The target was an MFS transporter from Actinomycetes, possibly a single domain of it.

Target sequence: MHWPAPVMVLDPSASTGPVLVTVEYRVPADHADAFTDAMEAVGRSRLRTGALRWDLFRDGSQPDTYLEVFAVAPWEEHERQHSGRLTGYDRSAEEKARSLLDPGHPFKVSHYLPARRNSG

Starting antibody Fv, with VH and VL each numbered sequentially: VH: QVQLQQSGAELAKPGASVNLSCKASGYTFTDHAIHWVKQRPGQGLEWIGYIYPKDGSTSYNQQFKDKATLTADKSSSTAYMQLSRLTYEDSSVYYCARSGVPSDDDDEAHLVWGTGTTVTVSS VL: DVLMTQIPLSLPVSLGDQASISCRSSQNLVDSNGKNYLEWYLQKPGQSPKLLIYKASNRASGVPDRFSGSGSGTDFTLKISRVEAEDLGVYYCFQTFHYPRTFGSGTKLEIK

This is the structural model for those sequences.
């Protein structure tokens, strides 16, 4: 299943600065290597489709917890919300990664807008 | 109501394999992981692993990775565990258990347990 | 693997007594939001385990209020304010923060 549409209170199209997207994943220990490999394909897909940067981290204080972080331009986030049709390759990469998560711990997506109003 | 009906007692010889079943009812089978737990007579509980029927994904306790194989049949709402290369140490009661519904408020699998299947390995 | 140590292993009581069971984890079970991934189960003789407490302190539906859970991080306690005959059996703590998930060694609550 592709990444669900974000729930936004603020209008991201009203900002010209980047939107930071974080995704928190809980991954069983026996999936750790496979998850990291699958997320490399997810990261390449995000960069290919407009992300300005992409990183994956492990939480230093919580076991088996990963944080994906990437930045998108505001219009790119807006288009991503309206596009239900990532390429078959992109959807396959996300589906592979999601099959490696603990199904009892839903992943959590957050969007962060620039703290200051746009400079224009 | 959620029910997990497990197959009947198994008697097997060392070196053989057995296939245990866990038939689920009272909920949407594909929405919840099924966990398996081993209990030796008079001893504690050991978590074996889970299967998520929606996509067939599995996770195993490393201790059981070469012992147990978890599968699920969506059409019959039944999860299976095959135990291979049986030894006397595998004689136990085996439980299946459904995880709870994931949510932000109740965000983790509270196990609802099946009826248990006794496996006896004897020569 | 995370070791879950329960004390005592056997707890003889008279009906009506208060009972207290300790569970200690070899590793931390609380997340950055303060949630503790610790559950308590009761297995009555001849039955499957049944959930009593989740997230260290929340009673599951249908569990009498004489059961209470407390603790955080590595040290957890289950208390029964007034033991009844139906409370007899083996109590297990269970952690779901680390993989593999692990159970405590069990505490048998029995009549003196």
């Amino acid at each position: 299943m592709h990444w669900p549409a974000p729930v936004m209170v603020l209008d991201p199209s009203a900002s010209t600065g980047p939107v930071l997207v974080t995704v928190e994943y809980r991954v069983p220990a026996d999936h750790a290597d496979a998850f990291t490999d699958a997320m490399e394909a997810v990261g390449r897909s995000r960069l290919r489709t407009g992300a300005l940067r992409w990183d994956l981290f492990r939480d230093g204080s919580q076991p088996d917890t990963y944080l994906e972080v990437f930045a998108v331009a505001p219009w790119e986030e807006h288009e991503r919300q309206h596009s239900g049709r990532l390429t078959g390759y992109d959807r396959s990469a996300e589906e592979k990664a999601r099959s490696l998560l603990d199904p009892g711990h839903p992943f959590k997506v957050s969007h962060y807008l620039p703290a200051r109003r746009n400079s224009g | 109501q959620v029910q997990l009906q497990q197959s009947g007692a198994e008697l097997a010889k060392p070196g053989a394999s057995v296939n245990l079943s866990c038939k689920a009812s009272g909920y949407t089978f594909t929405d919840h992981a099924i966990h398996w737990v081993k209990q030796r007579p008079g001893q504690g509980l050991e978590w074996i692993g889970y299967i998520y029927p929606k996509d067939g994904s599995t996770s195993y306790n490393q201790q059981f990775k070469d012992k147990a194989t978890l599968t699920a049949d969506k059409s019959s709402s039944t999860a299976y565990m095959q135990l291979s290369r049986l030894t006397y140490e595998d004689s136990s009661v085996y439980y299946c258990a459904r995880s709870g519904v994931p949510s932000d408020d109740d965000d983790e699998a509270h196990l609802v347990w099946g009826t248990g299947t006794t496996v006896t390995v004897s020569s | 693997d995370v070791l879950m140590t329960q004390i005592p292993l056997s707890l003889p009581v008279s009906l009506g007594d208060q009972a207290s069971i300790s569970c200690r984890s070899s590793q931390n079970l609380v997340d950055s939001n303060g949630k503790n991934y610790l559950e308590w189960y009761l297995q009555k003789p001849g039955q499957s385990p049944k959930l009593l407490i989740y997230k260290a302190s929340n009673r599951a539906s249908g569990v009498p209020d004489r059961f209470s859970g407390s603790g955080s991080g590595t040290d957890f306690t289950l208390k029964i304010s007034r033991v009844e005959a139906e409370d007899l059996g083996v109590y297990y703590c269970f952690q779901t923060f680390h993989y593999p998930r692990t159970f405590g060694s069990g505490t048998k609550l029995e009549i003196k």

All structures and effects on binding described here were computed predictions, not measurements.

The first round changed VH tyrosine 50 to glycine and VL arginine 101 to valine. The variant was predicted to bind far less tightly than the starting design, which remained the incumbent. VH Tyr50 had rested against target Pro28 and Pro103 and hydrogen-bonded to the Leu101 backbone, while VL Arg101 had formed a salt bridge with target Asp102. Glycine offered no side chain and valine no charge, and no reliable pose emerged.

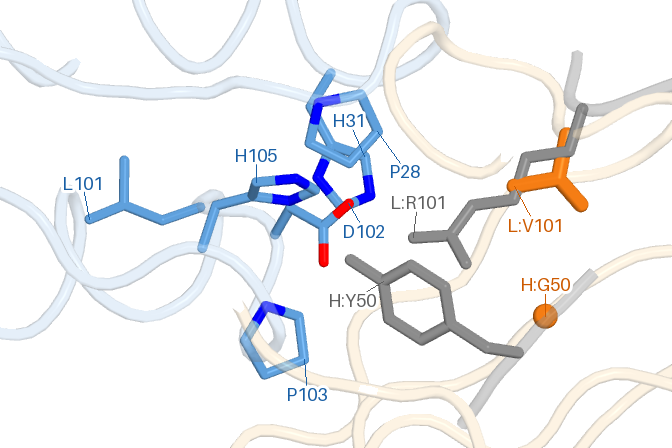
VH tyrosine 50 to glycine and VL arginine 101 to valine, overlaid on the incumbent's pose near target Pro28 and Leu101 to Pro103, with old side chains gray, new ones orange and target residues blue. Only one of the repeated predictions is pictured each time, with dashes for its possible hydrogen bonds; some don't hold up in repeat predictions, and the text doesn't count them.

Round two combined VH threonine 58 to lysine, VH aspartate 104 to glycine and VL tyrosine 37 to serine. Modelled binding was weaker than the incumbent's. VH position 58 kept its backbone hydrogen bond to target His31, and VH position 104 made no lasting contact in either form. VL Ser37 only grazed target His105, which the tyrosine ring had packed against. That loss may have mattered, although the pose also shifted and rearranged other contacts.

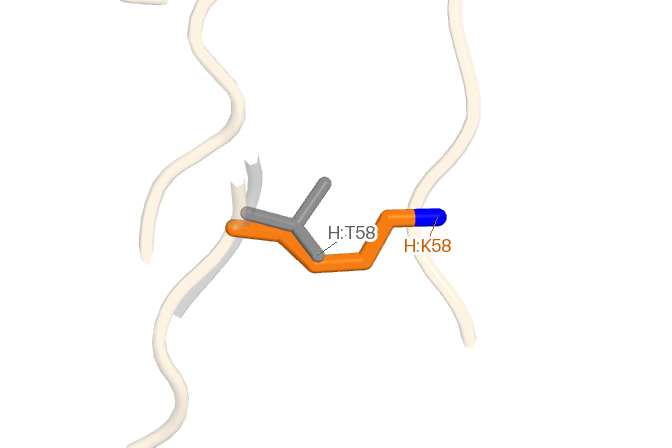
VH threonine 58 to lysine, with no target residue near enough to draw.

The binder of round three bore VH tyrosine 52 to lysine, VH aspartate 55 to threonine and VL serine 32 to glutamine. Its expected affinity was far below the incumbent's. The original residues had contacted target Pro103, Ser99 and Gln62, respectively. The variant could not be placed with confidence, so the responsible substitution was unclear.

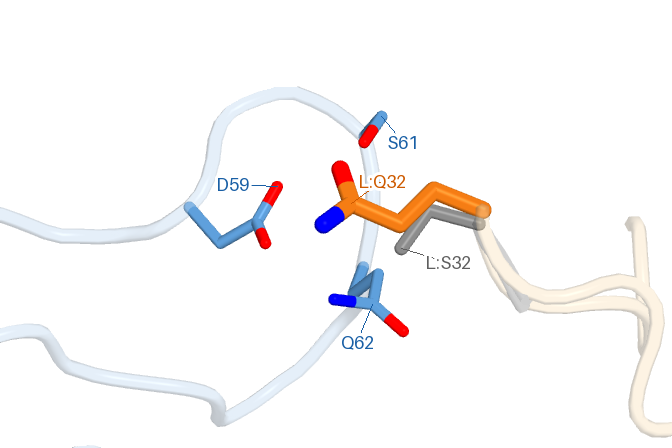
VL serine 32 to glutamine, overlaid on the incumbent's pose near target Asp59, Ser61 and Gln62.

In round four, VH tyrosine 52 to alanine and VH glutamate 108 to aspartate lowered predicted affinity. Both shorter side chains lost touch with the target. VH Tyr52 had packed on target Pro103, whereas VH Glu108 had merely brushed His105, making the missing ring the likelier cause.

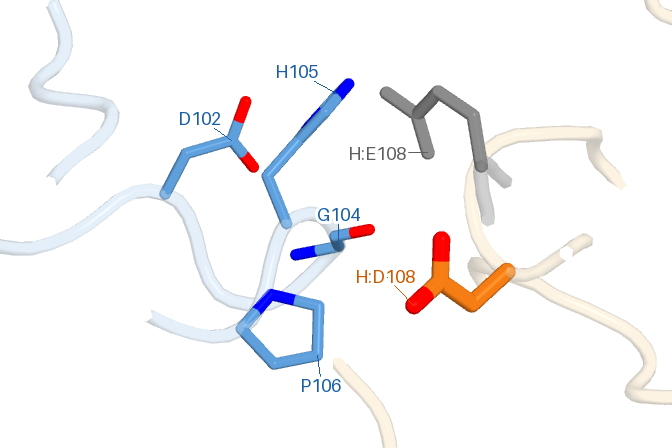
VH glutamate 108 to aspartate, near target Asp102, Gly104, His105 and Pro106.

Round five paired VH alanine 33 to serine with VH tyrosine 50 to serine. Computed binding became much weaker, and no dependable pose was found. Both positions had faced target Pro103, the alanine only lightly. Small polar serines were presumably poor partners for its nonpolar ring.

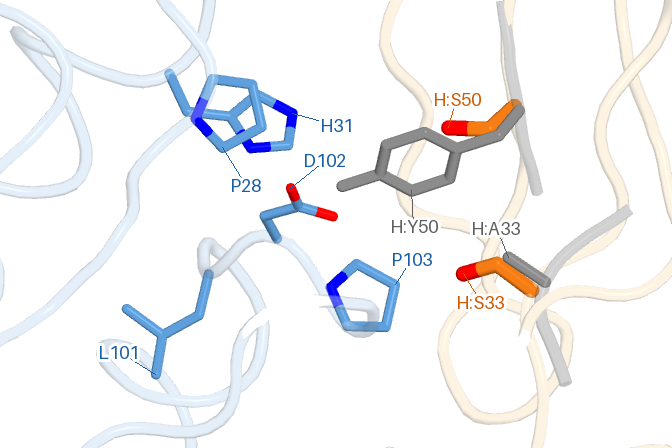
VH tyrosine 50 to serine and VH alanine 33 to serine, near target Pro28, Leu101 and Pro103.

Round six changed only VH proline 102 to phenylalanine. This variant was predicted to bind less tightly than the incumbent. The proline had lain against target Gly104 and Pro106, but the phenylalanine retained only Pro106, and VL Thr96 lost its backbone hydrogen bond to target Arg26. The larger ring apparently fitted less well in these surroundings.

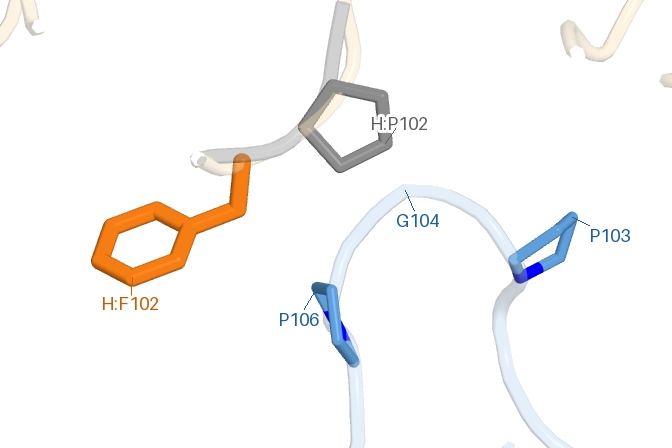
VH proline 102 to phenylalanine, beside target Pro103, Gly104 and Pro106.

Round seven introduced VH tyrosine 50 to histidine and VL phenylalanine 97 to asparagine. Against the incumbent, modelled binding was far weaker. VL Phe97 had packed on target Gln62 and Pro63 and made a backbone hydrogen bond to Arg26. With smaller, more polar residues replacing both rings, the complex had no trustworthy pose.

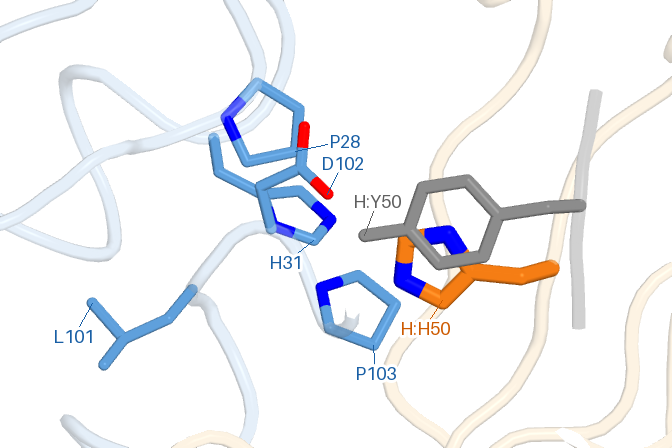
VH tyrosine 50 to histidine, near target Pro28, Leu101 and Pro103.

The binder bearing VH aspartate 107 to asparagine, in round eight, was expected to engage the target less tightly. The aspartate had skimmed target Gly104 and His105, and the neutral amide settled against Pro106. VL Phe97 gained packing on target Arg26 as VL Thr96 lost its bond there. These exchanges did not clearly explain the decline.

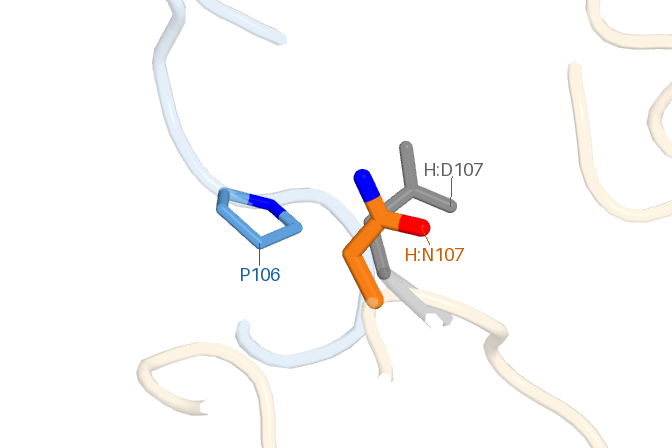
VH aspartate 107 to asparagine near target Pro106, with the old binder overlaid on the new pose.

Round nine combined VH serine 99 to glutamine, VH proline 102 to phenylalanine and VL tyrosine 99 to histidine. Predicted affinity rose, and all three were carried into a new incumbent. VH Gln99 reached target Pro103, where the shorter serine had made no stable contact, and VH Phe102 lay against Pro106. VL His99 kept the packing on target Pro28 but gave up the tyrosine's contacts with Asp64 and Asp102.

The pose shifted as well: VH Ala33 closed on target Pro103, VH Tyr52 moved from Pro103 to target Ser99, and VH Asp55 formed a salt bridge with target Lys96. Because the phenylalanine had been unfavorable alone, its companions or the new pose probably made the difference.

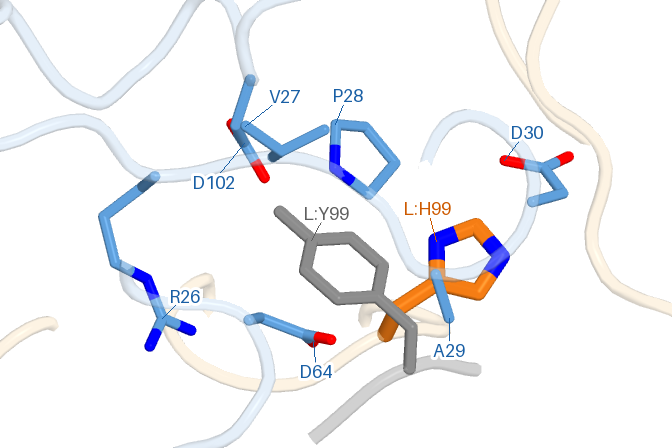
VL tyrosine 99 to histidine, near target Pro28, Ala29, Asp64 and Asp102.

In round ten, VH valine 101 to isoleucine left computed binding about the same, and the incumbent stood. Neither side chain held a contact with the target, so the extra carbon presumably had little to offer, although VL Asn33 gained packing on target Lys108.

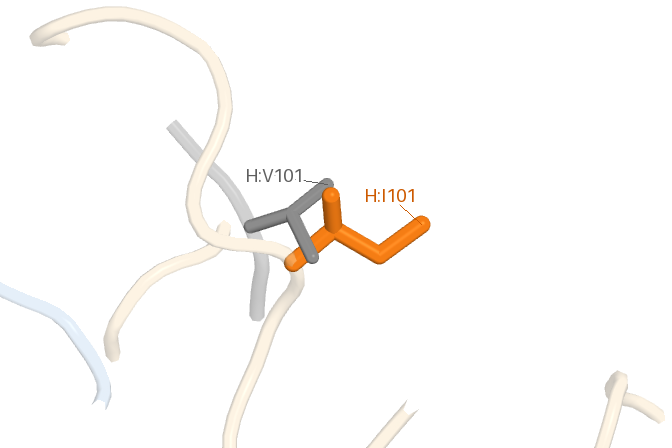
VH valine 101 to isoleucine, with no target residue close enough to show.

Round eleven brought VH tyrosine 50 to leucine, VH aspartate 55 to threonine and VL tyrosine 37 to threonine. The variant was predicted to bind far less tightly, and its placement was uncertain. It lacked the rings that had covered target Pro28, Pro103 and His105, as well as the charge that had paired with Lys96. Any of these losses could have contributed.

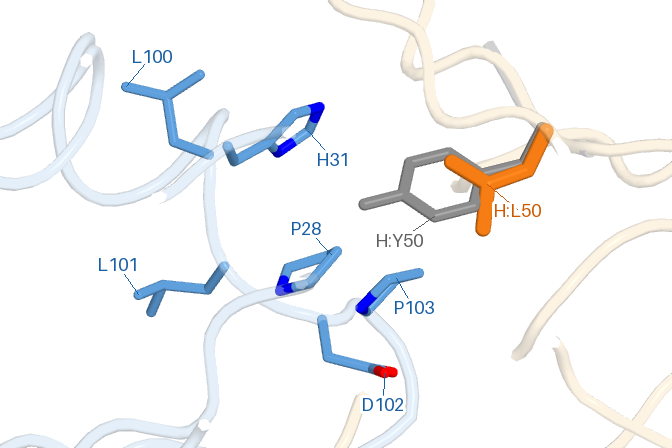
VH tyrosine 50 to leucine, overlaid on the incumbent's pose near target Pro28, Leu101 and Pro103.

Round twelve changed VL serine 32 to asparagine. Modelled binding was tighter, and the variant became the incumbent. Serine had hydrogen-bonded to target Glu24; asparagine kept that bond, packed against the same residue and added a bond to Asp59. Its longer reach and amide hydrogens plausibly suited this pair of carboxylates. Elsewhere, VL Arg101 gained a hydrogen bond to the target's Pro103 backbone.

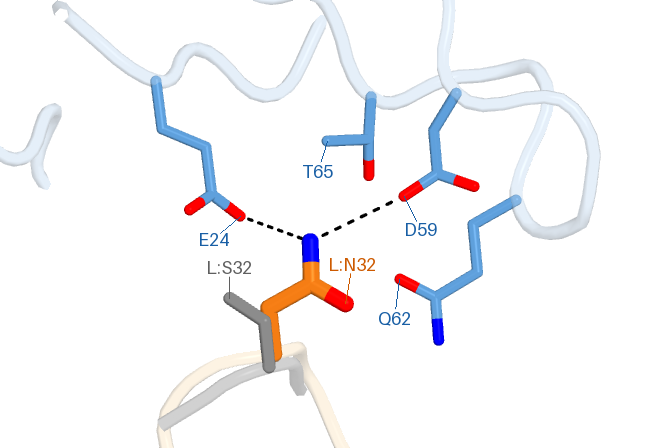
VL serine 32 to asparagine, near target Glu24, Asp59, Gln62 and Thr65.

The binder of round thirteen carried VH tyrosine 50 to phenylalanine and VL valine 30 to threonine. It was expected to hold the target less tightly than the incumbent. VH Phe50 still packed on target Pro28 and Pro103 but had no hydroxyl for the Leu101 backbone, and VL position 30 lost its backbone bond to target Gln62. Either loss might have been responsible. Among the replacements for VH Tyr50, only this one left a credible pose, suggesting that the six-membered ring helped seat the binder.

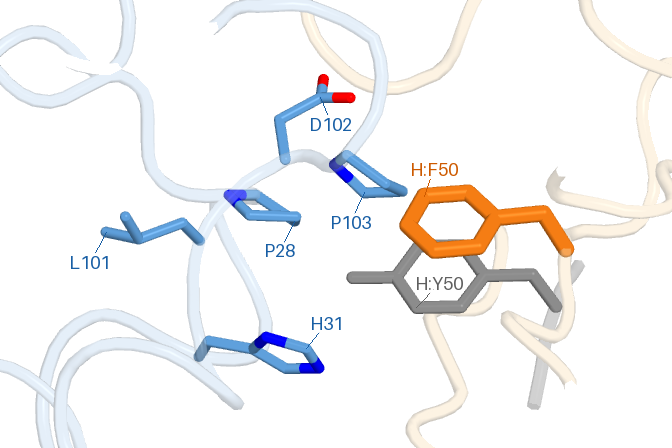
VH tyrosine 50 to phenylalanine, near target Pro28, Leu101 and Pro103.

Round fourteen, VH serine 59 to glycine with VH phenylalanine 102 to lysine, reduced predicted affinity. The glycine lost the serine's hydrogen bond to target Asp30 and most of its contact with His31, while the lysine did not replace the ring's packing on Pro106. A new salt bridge between VL Asp31 and target Lys108 apparently failed to compensate.

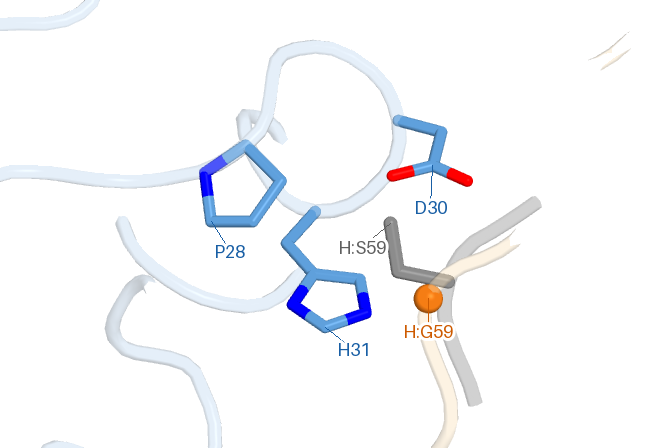
VH serine 59 to glycine, beside target Pro28, Asp30 and His31.

In round fifteen, VH serine 57 to valine and VL histidine 99 to asparagine made computed binding stronger, and both were kept. VH Val57 traded a hydrogen bond to the target's Ser99 backbone for packing on Leu100, a natural nonpolar match. VL Asn99 gave up the histidine's contact with target Ala29 and restored the hydrogen bond to Asp102 that the original tyrosine had made. VL Asn33 also gained a bond to target Glu24, while VH Tyr50 lost its packing on Pro28. Neither substitution was tested alone.

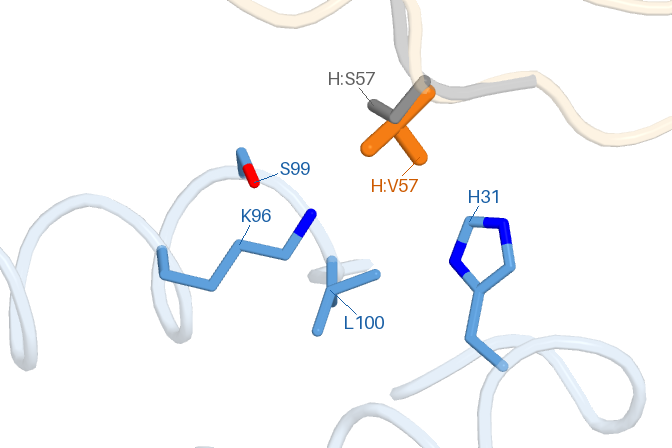
VH serine 57 to valine, near target His31, Lys96, Ser99 and Leu100.

This variant was the best overall, with a confidently modelled interface and a predicted affinity far above that of the starting design. It carried Val57, Gln99 and Phe102 in VH, and Asn32 and Asn99 in VL.

Final sequence: VH: QVQLQQSGAELAKPGASVNLSCKASGYTFTDHAIHWVKQRPGQGLEWIGYIYPKDGVTSYNQQFKDKATLTADKSSSTAYMQLSRLTYEDSSVYYCARQGVFSDDDDEAHLVWGTGTTVTVSS VL: DVLMTQIPLSLPVSLGDQASISCRSSQNLVDNNGKNYLEWYLQKPGQSPKLLIYKASNRASGVPDRFSGSGSGTDFTLKISRVEAEDLGVYYCFQTFHNPRTFGSGTKLEIK

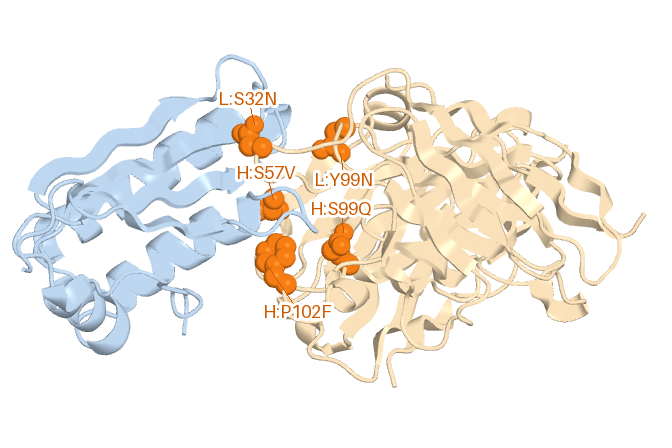
The final complex, with the target pale blue, the binder pale orange and the side chains that differ from the start as orange spheres.

Taken together, the predictions favored covering the target's loop from Pro103 to Pro106. VH Ala33, Tyr50 and Gln99 met Pro103, VL Tyr37 and Phe97 met His105, and VH Phe102 lay along Gly104 to Pro106, though it was favored only in combination. The target's acidic residues suited hydrogen-bond donors and positive charge: VL Asn32 at Glu24 and Asp59, VL Asn99 and Arg101 at Asp102, and VH Ser59 at Asp30. The neighboring target helix suited a carboxylate at Lys96 (VH Asp55), a ring at Ser99 (VH Tyr52) and a small nonpolar side chain at Leu100 (VH Val57).

The predictions disfavored every variant that replaced VH Tyr50, VH Tyr52, VL Tyr37 or VL Phe97, although each carried other substitutions too. They also argued against neutralizing VH Asp107, and showed no gain from enlarging VH Val101, which did not reach the target.